# Designing a minibinder for a saposin B-type domain-containing protein from Plectus sambesii

Target sequence: MKVLIVLAVLCAFVYAKPQEKGLGEEIECDLCHYFGPTLEDWADKELSEIDDFMKAECRMIPFIADKCVQWVADHLDEIVILLKTDECISGCIACNKVCGCDFTNCKPSCRKECPSC

Starting binder sequence: SEEEIEAKKKYVGYYYDGFALHMKDVLKNPPKKREQIELFLRIAQKILKHLKELEGKGELPLNNPESPPSIPIKDAIKIQESIVEKLKKLLQ

All structures and binding effects described here are predicted by computer rather than measured in the laboratory.

## The middle of helix 2

What happens with L to Y at position 39, in the binder's second helix? The predicted effect is negative, so the starting design remains the baseline, the best design so far. L39 rests against target D30, L31 and Y34. Tyrosine keeps these contacts, reaches target I61 and I64, and hydrogen-bonds to the backbone of I27. However, binder Y15 and H50 each lose some packing, suggesting that the bulky ring disturbs the fit elsewhere.

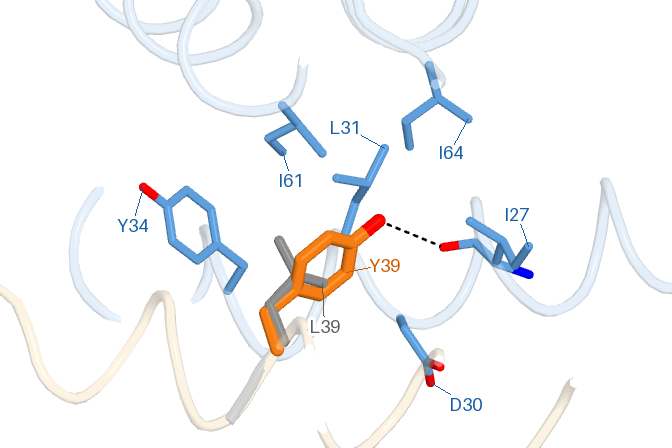
L to Y at position 39, with the old side chain gray, the new one orange, and target I27, D30, L31, Y34, I61 and I64 blue. These views use one predicted model apiece and draw its polar contacts as dashes; the description keeps to bonds found in a majority of the models.

What about F to Y at position 40, next door? The predicted effect is positive, and this design becomes the baseline. F40 only grazes target I61, and tyrosine only grazes I61 and F63. Binder E38 gains a salt bridge to target K107, while binder K33 loses one to target E57. These contacts do not clearly explain the gain.

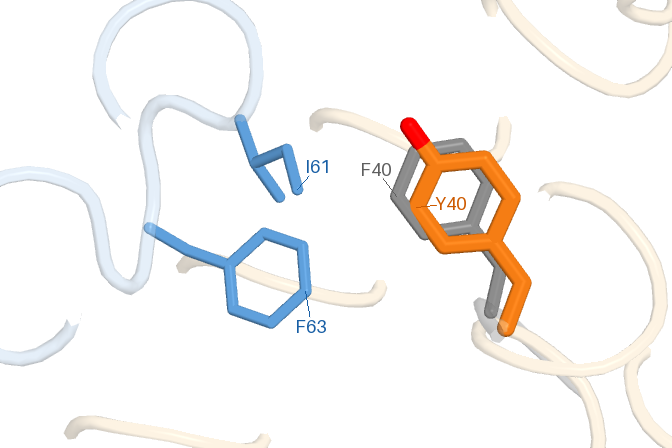
F to Y at position 40, beside target I61 and F63.

## The binding faces of both helices

How does Y to E at position 11, in helix 1, fare? It has a positive predicted effect and joins the baseline. Tyrosine lies against target L23. Glutamate contacts target G22 and L23 and hydrogen-bonds to the backbone of L23 and G24. A carboxylate probably suits the exposed backbone NH groups at the start of this target helix.

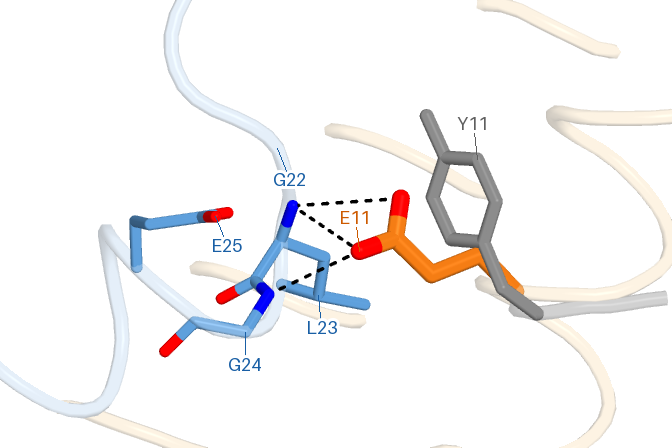
Y to E at position 11, beside target G22, L23, G24 and E25.

What follows from pairing I to Q at position 43 with K to R at position 46, both in helix 2? The predicted effect is strongly negative, and neither is kept. Glutamine touches target I27 and F63 as isoleucine does, but puts a polar amide against nonpolar side chains. Arginine retains the salt bridge to target D30 but loses lysine's hydrogen bond to the backbone of target E26. Either mutation could be responsible.

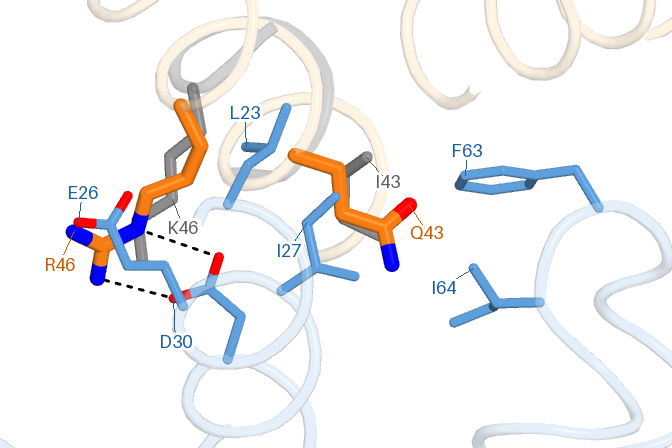
I to Q at position 43 and K to R at position 46, with target L23, E26, I27, D30, F63 and I64.

What does H to L at position 22 do in helix 1? Its predicted effect is negative, so histidine stays. Both side chains lean on target P62 and F63, leaving the cause unclear. Histidine's flat ring may fit this loop better than a branched chain.

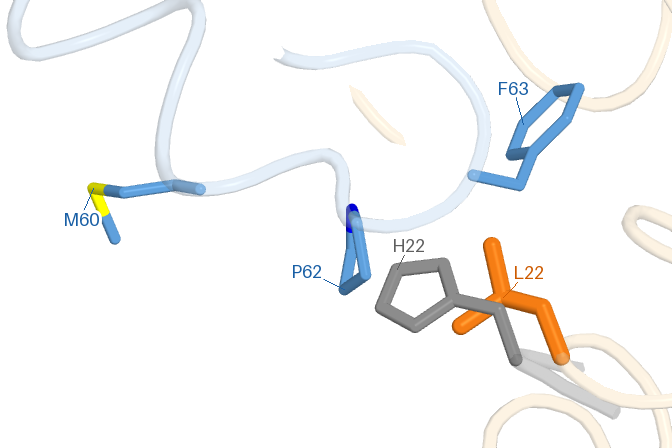
H to L at position 22, near target M60, P62 and F63.

How does L to V at position 39 compare with the baseline? The design is set aside, with a negative predicted effect. Valine touches target H33 and Y34 but gives up leucine's contacts with target D30 and L31. Since both a larger and a smaller residue do worse, leucine's size seems well matched here.

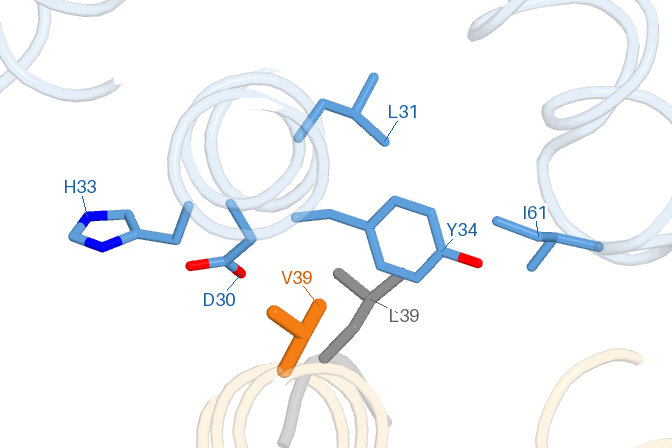
L to V at position 39, among target D30, L31, H33, Y34 and I61.

What happens with I to R at position 43? The predicted effect is strongly negative, and isoleucine remains. I43 sits against target I27 and F63, whereas the arginine design cannot be placed reliably on the target. Burying a long, charged side chain in that nonpolar patch is probably costly.

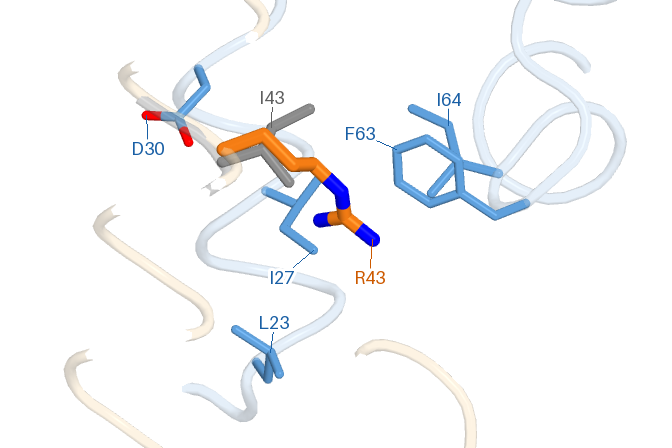
I to R at position 43, overlaid on the baseline's pose, with target L23, I27, D30, F63 and I64.

What if E to Y at position 11 accompanies H to W at position 50, in helix 2? Together they have a strongly negative predicted effect and are dropped. Tyrosine keeps the backbone hydrogen bond to target G24 but loses the one to L23. Tryptophan touches target I27 instead of L23 and lacks histidine's hydrogen bond to target E26. Binder Y15 and I47 also leave target L23, so the pair may loosen this whole region.

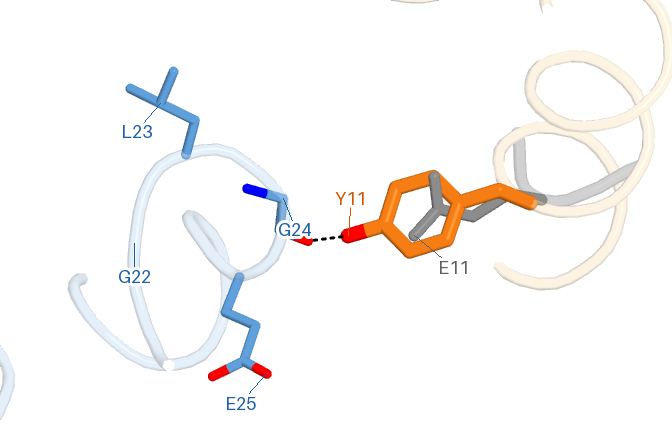
E to Y at position 11, with target G22, L23, G24 and E25.

How about Y to T at position 15, in helix 1, with H to L at position 50? The baseline stands, as the predicted effect is strongly negative. Y15 spans target L23, G24, I27 and I64, while threonine reaches only L23. Leucine still touches target L23 but cannot hydrogen-bond to E26. Both losses may matter, and this design cannot separate them.

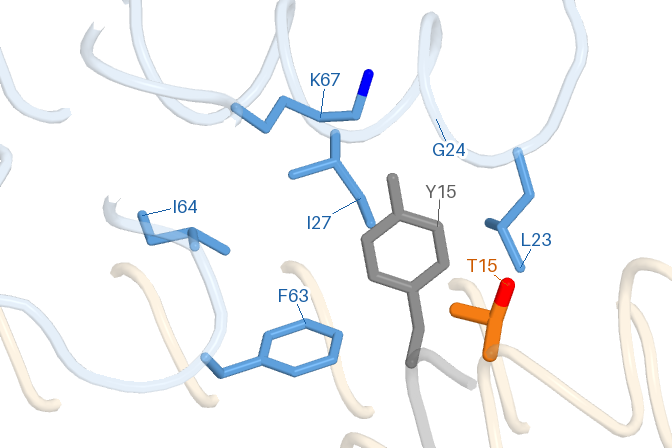
Y to T at position 15, with target L23, G24, I27, F63, I64 and K67.

What does F to W at position 19, in helix 1, change? The predicted effect is neutral, and phenylalanine stays. Either ring meets target F63. Binder Y14 and Y15 gain contact with that residue while binder I43 loses it, so the shifts may cancel.

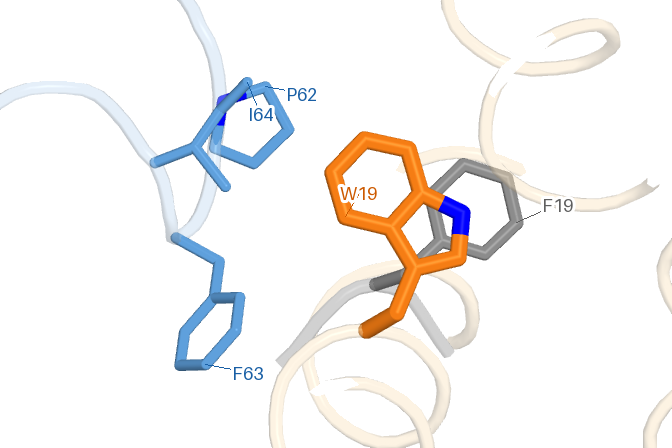
F to W at position 19, beside target P62, F63 and I64.

## Along helix 2 and around the target's L23

What comes of Q to L at position 36 plus E to K at position 53, toward opposite ends of helix 2? The predicted effect is positive, and both enter the baseline. Q36 only brushes target Y34, whereas leucine settles against it. E53 has no stable partner, but lysine forms a salt bridge with target E20. Nonpolar packing and charge pairing are both plausible contributors, though neither mutation is tested alone.

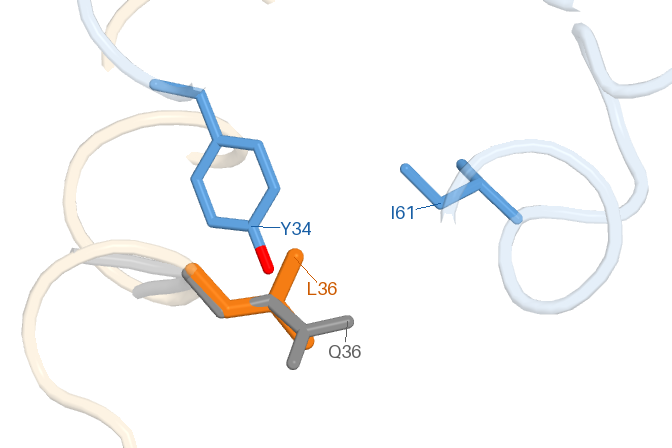
Q to L at position 36, near target Y34 and I61.

How do E to K at position 38 and I to L at position 43 fare together in helix 2? Their predicted effect is negative, so both are discarded. Lysine loses E38's salt bridge to target K107. Leucine keeps isoleucine's contacts with target I27 and F63 and adds D30, while binder L39 loses target L31. The cost could lie in charge, shape or both.

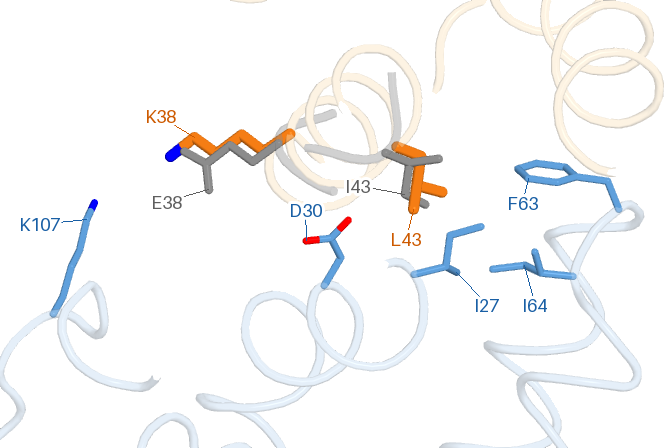
E to K at position 38 and I to L at position 43, with target I27, D30, F63, I64 and K107.

What about E to Y at position 11 with K to H at position 53? This pair has a negative predicted effect and is not carried forward. Tyrosine gains a hydrogen bond to target E25 but loses the one to the backbone of L23. Histidine, usually uncharged, gives up the salt bridge to target E20. The result fits the earlier preference for E11, although each mutation's share is unknown.

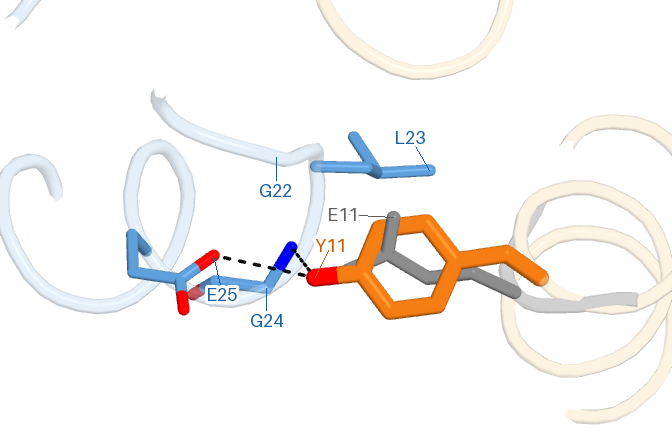
E to Y at position 11, alongside target G22, L23, G24 and E25.

What does H to F at position 50 do alone? The prediction is essentially unchanged, so H50 stays. Phenylalanine loses the hydrogen bond to target E26 but still rests on L23 and E26 and adds G22. Binder K46 gains polar contacts with target E26 as binder K49 loses its salt bridge there. A similarly sized ring appears sufficient.

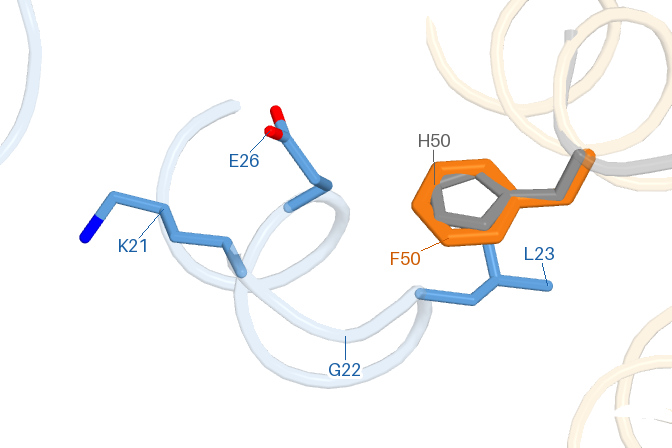
H to F at position 50, near target K21, G22, L23 and E26.

## Helix 1 and the interface rim

How does K to R at position 8, in helix 1, turn out? The predicted effect is neutral, and lysine is retained. K8 skims target G22 and L23, and arginine skims only G22. Exchanging one positive residue for another probably matters little with so little contact.

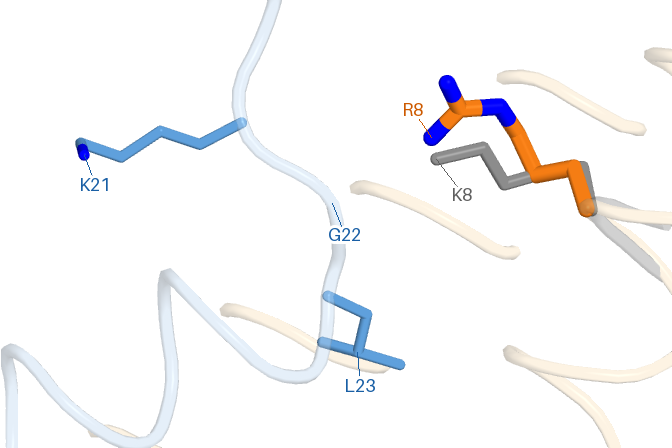
K to R at position 8, near target K21, G22 and L23.

What results from Y to E at position 15? Tyrosine stays, because the predicted effect is negative. In this baseline Y15 covers target L23, G24, I27, I64 and K67. Glutamate keeps only the contact with L23 and forms a salt bridge with K67. That charge pair apparently cannot replace the ring's broad coverage, which threonine also lacks.

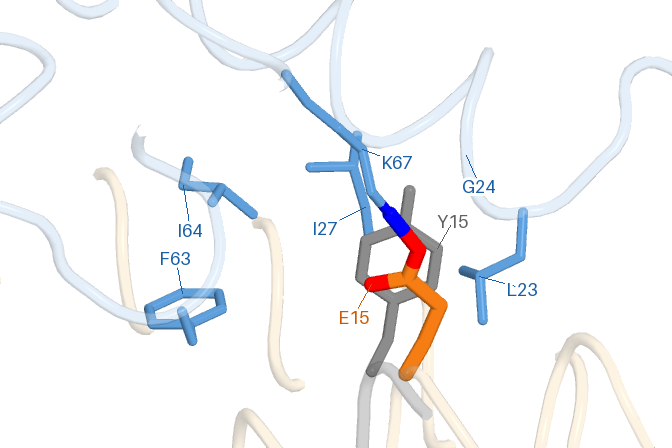
Y to E at position 15, with target L23, G24, I27, F63, I64 and K67.

What happens with K to N at position 49, in helix 2? The predicted effect is negligible, and the baseline holds. Asparagine loses lysine's salt bridge to target E26 and finds no lasting partner. The bridge may be dispensable because binder K46 and H50 also engage that residue.

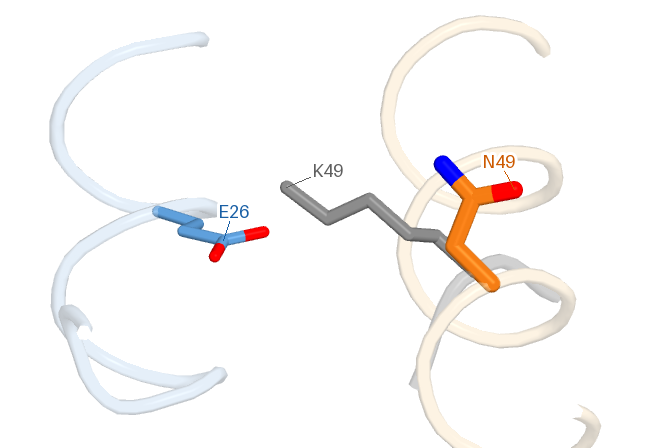
K to N at position 49, beside target E26.

## What this target wants from a binder

The best design carries Y to E at position 11, Q to L at position 36, F to Y at position 40 and E to K at position 53. Its predicted binding is far better than the starting design's, and its interface is modelled with confidence.

Final binder sequence: SEEEIEAKKKEVGYYYDGFALHMKDVLKNPPKKRELIELYLRIAQKILKHLKKLEGKGELPLNNPESPPSIPIKDAIKIQESIVEKLKKLLQ

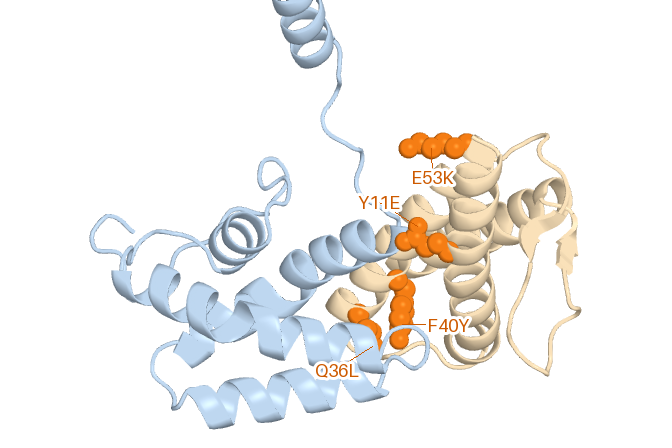
The final complex, with the target pale blue, the binder pale orange and side chains that differ from the start as orange spheres.

The predictions favor a closely fitted, largely nonpolar core. On the binder, this means a broad aromatic ring at 15 over target L23 and I27, leucine at 39 against target L31 and Y34, and isoleucine at 43 against target I27 and F63. Histidine is preferred to leucine at 22, and tyrosine to phenylalanine at 40, for less clear reasons.

Around that core, they favor glutamate at 11 to accept hydrogen bonds from the target's backbone. Leucine at 36 and lysine at 53 are favored as a pair, and glutamate at 38 may help by pairing with target K107. Position 19 tolerates tryptophan, 50 phenylalanine, 8 arginine and 49 asparagine.

The predictions argue against arginine at 43, replacing the ring at 15 with a smaller polar side chain, and enlarging or shrinking residue 39. Glutamine at 43 and tryptophan or leucine at 50 are also suspect, though each appears only alongside another mutation.